Designing a minibinder against a DNA repair methyltransferase

The target is methylated-DNA--[protein]-cysteine S-methyltransferase from Methanotrichaceae: MTGEVPADRSRDDLPEDEAAGSTKETDPTEGVFLEPLGLYLLVERRGDRIRGSRFSPERPDKTLPDWWKEVLLRCWLGGEPVPFGLDLSGLTPFQGEVLHATSAIPPGETATYGEIAERLGRPGAARAVGTALRRNPLPLIIPCHRVVGSRGVGGYSPGVDLKRRILEVERGASPR

The starting binder has 65 residues: MSSKERFAYELAQELPDMDEYDARIALRVMRVYFKGRPVSSLSPEEKIAYRAFRRKEAEIRRLDQ

Folding the sequences together gives this model.
Amino acid sequence: MTGEVPADRSRDDLPEDEAAGSTKETDPTEGVFLEPLGLYLLVERRGDRIRGSRFSPERPDKTLPDWWKEVLLRCWLGGEPVPFGLDLSGLTPFQGEVLHATSAIPPGETATYGEIAERLGRPGAARAVGTALRRNPLPLIIPCHRVVGSRGVGGYSPGVDLKRRILEVERGASPR
Amino acid sequence: MSSKERFAYELAQELPDMDEYDARIALRVMRVYFKGRPVSSLSPEEKIAYRAFRRKEAEIRRLDQ
């Protein structure tokens, strides 16, 4: 799904399970329910590392333990550094730089695609930043929803309405 | 006690009963929590959690031999 920042509909041409998430449909699924969103976050684990996540309205095969969910919420809403081991081995160096810079954006805050490009020493690369973010294997855990267009919320592979909702939840959780 | 302190303590209570897969992830979480903190700086509850963490860490390390 695309949004207002580059109306790049090319994601519609990609298989959904390869473009947005990391867990293939044939694998047993596990995840946690995120009450503020009315959705599950499904995760794919590999050894002691997480290599993928995706949103789903469907109940997973296995519910992750309460402690795991608490860690997620502390990172998502509390701004704590992600303590999960993450498997990012499929990413180019540029994609890794974009996701790293994105991880630094606190909950309740945003940055534009252009601002991320500038932080990476690549002014004018806002489109490339957007492409890298569309391929984020770990939505929510790596907060690509916090990167927005200069004139609107921008695109979001899991859906622009969901992006807006996540940002709304973060604003309500942030003390001011 | 802080919410992070309570969480570390409660997670530590679950460690002995976790299967290896869950334990490995939980240990990474706890390793981050304790990183760079000298034992002398830990509260009594955090010391209990730290000892449980180190015991489970040693158990898992033996499985990797």
């Amino acid at each position: 799904m695309t949004g207002e920042v580059p109306a790049d509909r090319s994601r519609d041409d990609l298989p959904e399970d390869e473009a947005a998430g990391s867990t293939k449909e044939t694998d047993p699924t596990e995840g946690v329910f995120l009450e503020p969103l009315g959705l599950y976050l499904l995760v794919e684990r590999r050894g002691d590392r997480i290599r993928g996540s995706r949103f789903s309205p469907e109940r997973p095969d296995k519910t992750l333990p309460d402690w795991w969910k608490e860690v997620l919420l502390r990172c998502w809403l509390g701004g704590e550094p992600v303590p999960f081991g993450l498997d990012l081995s499929g990413l180019t160096p540029f994609q890794g730089e974009v996701l790293h810079a994105t991880s630094a954006i606190p909950p309740g805050e945003t940055a534009t695609y252009g601002e991320i490009a500038e932080r990476l020493g690549r002014p004018g690369a806002a489109r490339a930043v957007g492409t890298a973010l569309r391929r984020n294997p770990l939505p929510l855990i790596i907060p690509c929803h916090r990167v927005v267009g200069s004139r609107g919320v921008g695109g979001y592979s899991p859906g622009v309405d969901l992006k807006r909702r996540i940002l709304e939840v973060e604003r309500g959780a942030s003390p001011r | 006690m802080s919410s992070k302190e309570r969480f570390a303590y409660e997670l530590a209570q679950e460690l002995p009963d976790m299967d290896e897969y869950d334990a490995r992830i939980a240990l990474r979480v706890m390793r981050v929590y304790f990183k760079g903190r000298p034992v002398s700086s830990l509260s009594p509850e955090e010391k209990i959690a730290y000892r449980a963490f180190r015991r489970k860490e040693a158990e898992i390390r033996r499985l990797d031999q």

The target site combines a hydrophobic patch, formed by helical Trp67 and Val71 and loop residues Pro83 and Phe84, with charged residues including Arg45, Asp48, Arg74 and Glu80. The binder covers it mainly with helices 1 and 2. All structures and binding changes here are computed predictions, unconfirmed by measurement.

Each step is compared with the parent sequence, the best design so far. Mutations always refer to the binder and carry forward only where stated.

Problem 1. Leu11, in binder helix 1, rests against target Trp67. What does L11F do?

Solution. Predicted affinity falls sharply, and the binder can no longer be placed reliably. The larger, rigid ring probably does not fit beside the tryptophan.

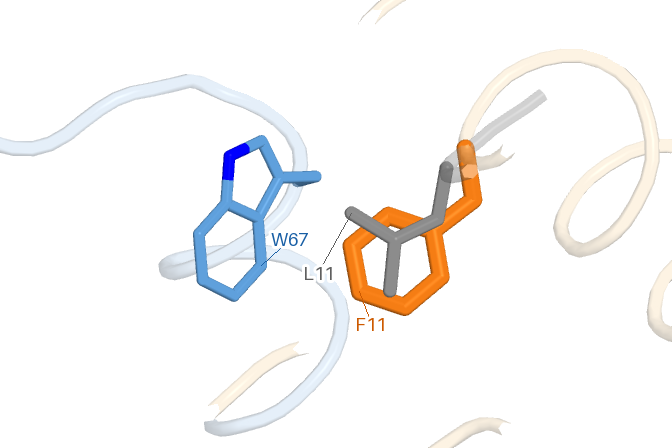
L11F beside target Trp67, with the old side chain gray, the new one orange and target residues blue. Only one of the repeated predictions is pictured each time, with dashes for its possible hydrogen bonds; only those that persist from model to model count as bonds in the text.

Problem 2. Asp22, in binder helix 2, forms a salt bridge with target Arg45. How does D22Y fare?

Solution. Predicted binding is essentially unchanged. The tyrosine hydrogen-bonds to target Glu30 and touches Leu64, Pro65 and Trp67. These gains may offset losing both the salt bridge and binder Ile25's contact with target Arg45.

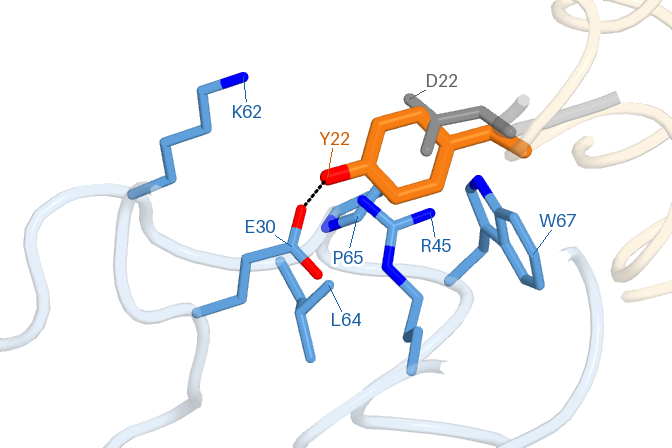
D22Y with target Glu30, Arg45, Leu64, Pro65 and Trp67.

Problem 3. Glu14, in binder helix 1, only grazes target Trp67. What follows from E14P?

Solution. Predicted binding is reduced, and no dependable model of the complex emerges. Proline lacks a backbone amide hydrogen and may distort the helix, though losing the glutamate could also matter.

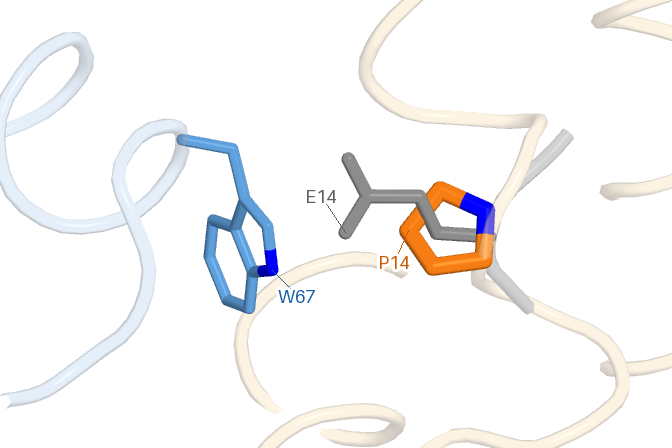
E14P near target Trp67.

Problem 4. Tyr21, in binder helix 2, lies against target Arg45 and hydrogen-bonds to it. What is the effect of Y21G?

Solution. Predicted affinity rises, and Y21G joins the parent sequence. The glycine hardly reaches the arginine, so contacts do not explain the gain. Perhaps the bulky ring hinders the helix from settling.

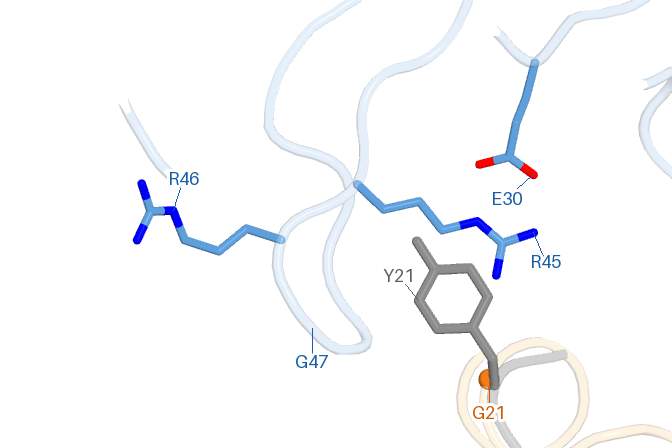
Y21G with target Glu30, Arg45, Arg46 and Gly47.

Problem 5. Phe7, in binder helix 1, spans target Trp67, Glu70, Val71 and Arg74. What happens with F7L?

Solution. The mutation is predicted to weaken binding. Leucine reaches only target Trp67 and Glu70, suggesting that the broad ring covers this helix better. New links from binder Arg6 to target Glu70 and binder Glu14 to target Trp67 apparently cannot compensate.

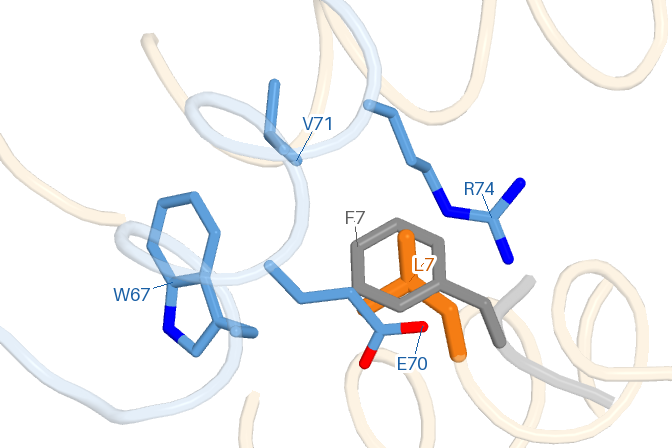
F7L with target Trp67, Glu70, Val71 and Arg74.

Problem 6. Ile25, in binder helix 2, sits among target Arg45, Asp48, Trp67 and Phe84. How does I25K compare?

Solution. Predicted affinity is much lower, with no trustworthy placement of the binder. Burying a charge against two aromatic residues is probably costly, even with an aspartate nearby.

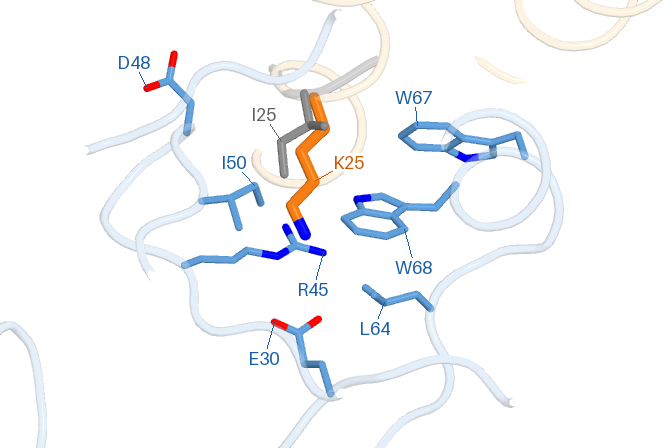
I25K overlaid on the earlier design's pose, with target Arg45, Asp48, Ile50, Trp67 and Trp68.

Problem 7. In binder helix 2, Arg24 touches target Asp48. Binder Arg28 forms a salt bridge with that aspartate, touches target Gly85 and lies near the like-charged target Arg49. What do R24Y and R28S do together?

Solution. Predicted binding is greatly reduced. The tyrosine still touches target Asp48 and the serine meets Phe84, but the salt bridge disappears. Binder Ile25 also trades target Asp48 for Trp68. The lost charge pair is a plausible cause, although neither mutation is tested alone.

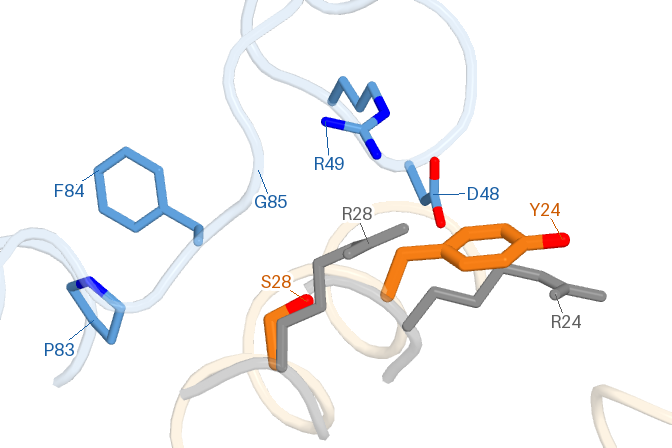
R24Y and R28S with target Asp48, Arg49, Phe84 and Gly85.

Problem 8. Binder Glu14 still just brushes target Trp67. What does E14P do now that the parent sequence carries Y21G?

Solution. Predicted affinity decreases steeply. The proline makes no lasting target contact, so the cost again seems indirect, perhaps through the shape of helix 1.

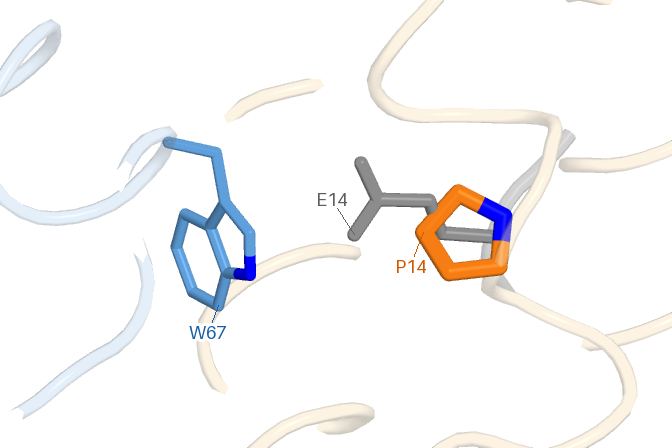
E14P alongside target Trp67.

Problem 9. Val32, in binder helix 2, contacts target Pro83. What comes of V32F?

Solution. Predicted binding is improved, and V32F is carried forward. The ring reaches both Pro81 and Pro83 of the target, and the favorable stacking of aromatics on prolines likely helps. Binder Ile25 adds contact with target Trp68, binder Arg28 replaces Arg24 in lying against target Asp48, and binder Val29 loses target Val71.

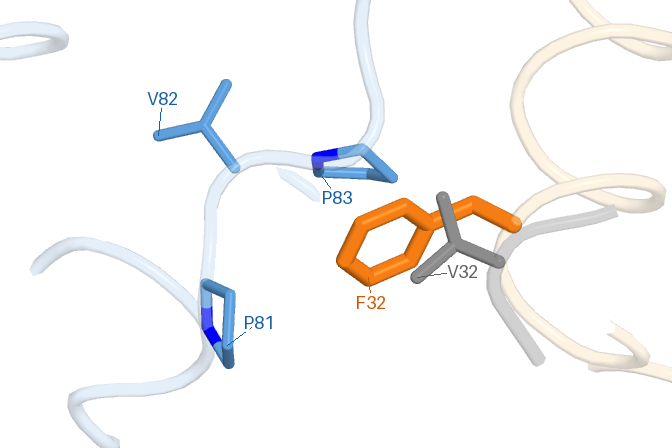
V32F with target Pro81, Val82 and Pro83.

Problem 10. Val29, in binder helix 2, nestles against target Pro83 and Phe84. How does V29L fare?

Solution. Predicted affinity falls a long way, and the binder's position becomes uncertain. The space may be too tight for a longer, differently branched side chain.

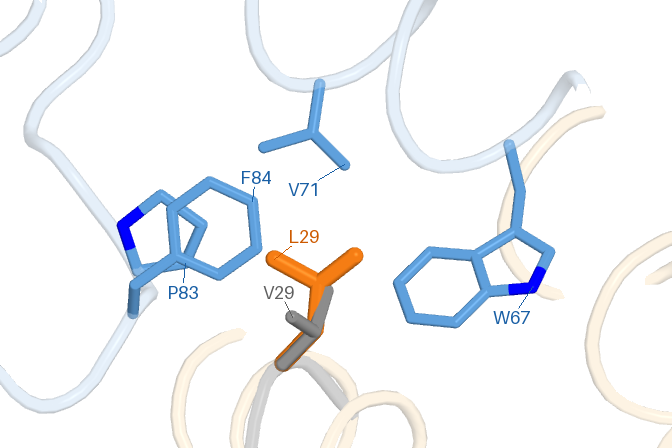
V29L overlaid on the earlier design's pose, with target Trp67, Val71, Pro83 and Phe84.

Problem 11. Binder Glu14 remains at the fringe of target Trp67. What does E14F do?

Solution. Predicted affinity is lower. The ring finds no stable partner on the target. Since phenylalanine and proline both lose out, glutamate itself may support the helix or its charge balance, though the contacts leave this unexplained.

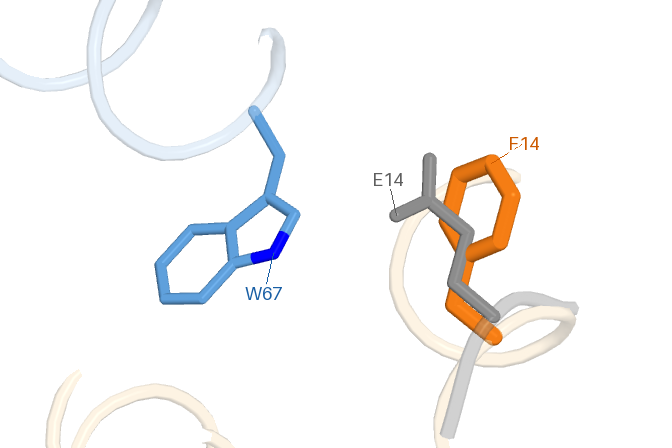
E14F near target Trp67.

Problem 12. Binder Ala8 in helix 1 and Arg55 in helix 3 have no consistent target contact. What results from A8M with R55E?

Solution. The pair is predicted to strengthen binding, and both enter the parent sequence. Neither new residue holds a target contact, but binder Lys4 regains its original salt bridge with target Glu80, while binder Ile25 loses target Trp68. A shift in helix packing or overall charge may be responsible, and neither mutation can be credited alone.

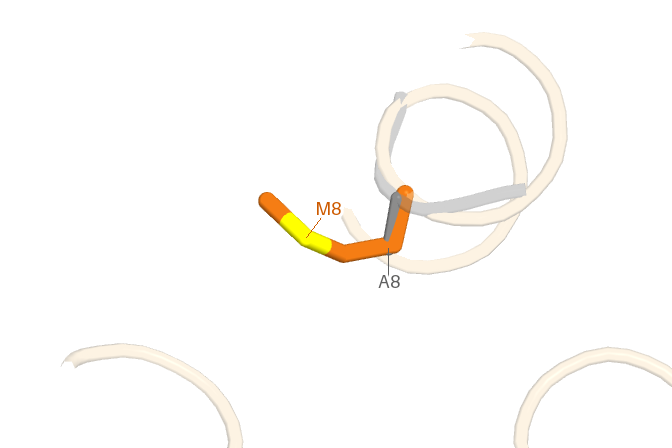
A8M, with no target residue close enough to draw.

Problem 13. Binder Ile25 still touches target Arg45, Asp48, Trp67 and Phe84. What happens with I25E?

Solution. Predicted binding is severely reduced, and the modelled complex is unreliable. Together with I25K, this suggests that the pocket disfavors either charge.

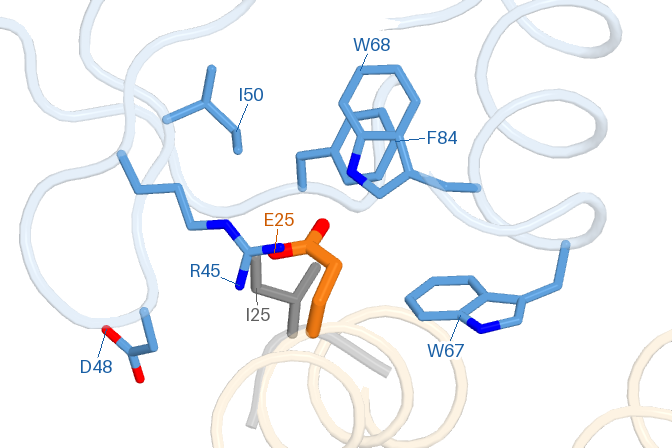
I25E overlaid on the earlier design's pose, with target Arg45, Asp48, Trp67 and Phe84.

Problem 14. With binder Ile25 in that same pocket, what does I25L do?

Solution. Predicted affinity decreases. Leucine keeps target Arg45, Asp48 and Trp67 but misses Phe84. Staying hydrophobic seems to limit the damage, while isoleucine's branching probably fills the pocket better.

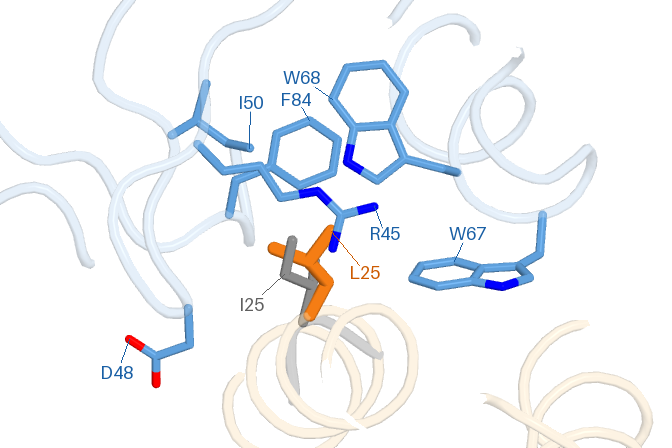
I25L with target Arg45, Asp48, Trp67 and Phe84.

Problem 15. Binder Asp22 retains its salt bridge with target Arg45. How does D22L compare?

Solution. The mutation is predicted to weaken binding greatly. Leucine touches target Arg45, Pro65 and Trp67, and binder Asp19 takes over the salt bridge. Among other shifts, binder Ser3 loses its hydrogen bond to target Arg74, and binder Ile25 loses target Arg45. Unlike aspartate or tyrosine, leucine offers no polar side-chain interaction, which may explain the difference.

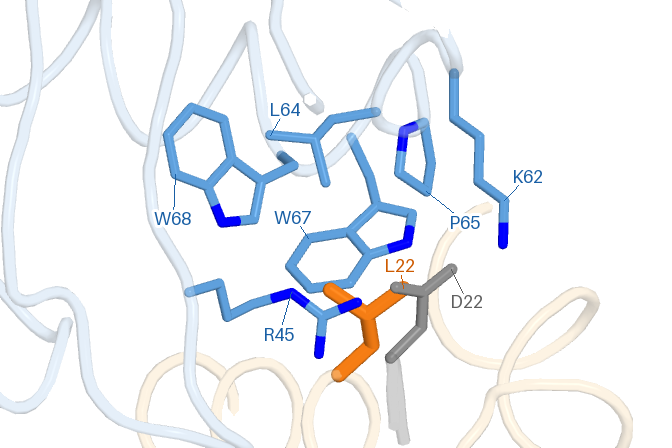
D22L with target Arg45, Pro65 and Trp67.

Problem 16. Glu45, in binder helix 3, makes no persistent target contact. What is the effect of E45Q?

Solution. Predicted affinity stays about level, and the parent sequence stands. Glutamine does not engage the target either, so this charge probably matters little.

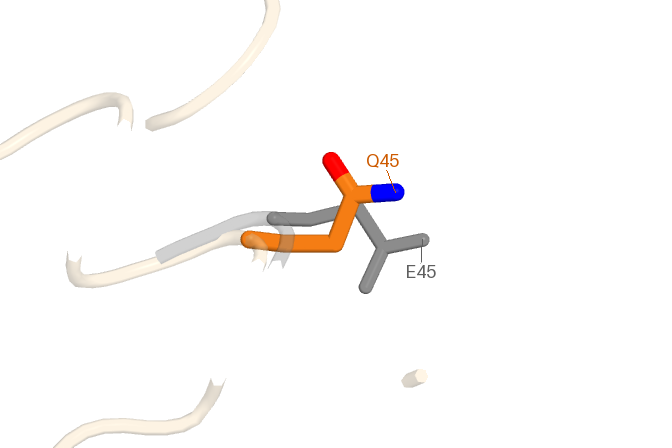
E45Q, with no target residue near enough to show.

The best design carries A8M, Y21G, V32F and R55E, and its predicted affinity is far higher than the starting binder's. Its interface is confidently modelled, with the backbone of binder Gly21 hydrogen-bonding to target Arg45.

Final sequence: MSSKERFMYELAQELPDMDEGDARIALRVMRFYFKGRPVSSLSPEEKIAYRAFREKEAEIRRLDQ

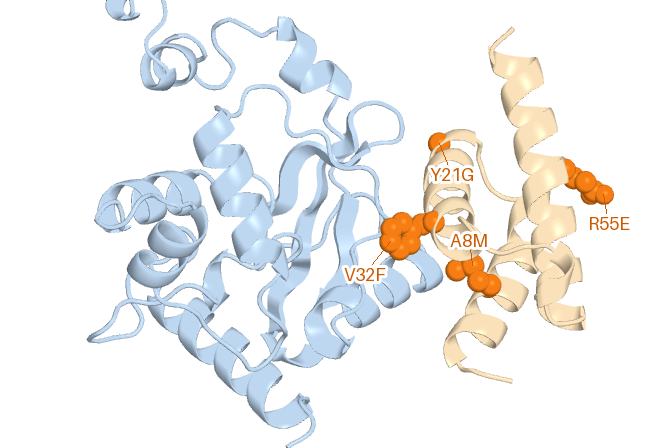
The final complex, with the target pale blue, the binder pale orange and side chains that differ from the start as orange spheres.

For this target, the predictions favor a closely fitted hydrophobic face on the binder: aromatic Phe7 and aliphatic Leu11 against target Trp67, branched Ile25 and Val29 against target Phe84, and aromatic Phe32 across target Pro81 and Pro83. Around that face, they favor polar links from binder Asp22 to target Arg45, binder Arg28 to target Asp48, binder Lys4 to target Glu80 and binder Ser3 to target Arg74, although the last two are never mutated. In the binder, they also prefer glycine to tyrosine at 21, glutamate at 14, and Met8 with Glu55 as a pair. They argue against charge or altered branching at 25, extra bulk at 11 or 29, leucine at 7 or 22, proline or phenylalanine at 14, and R24Y combined with R28S.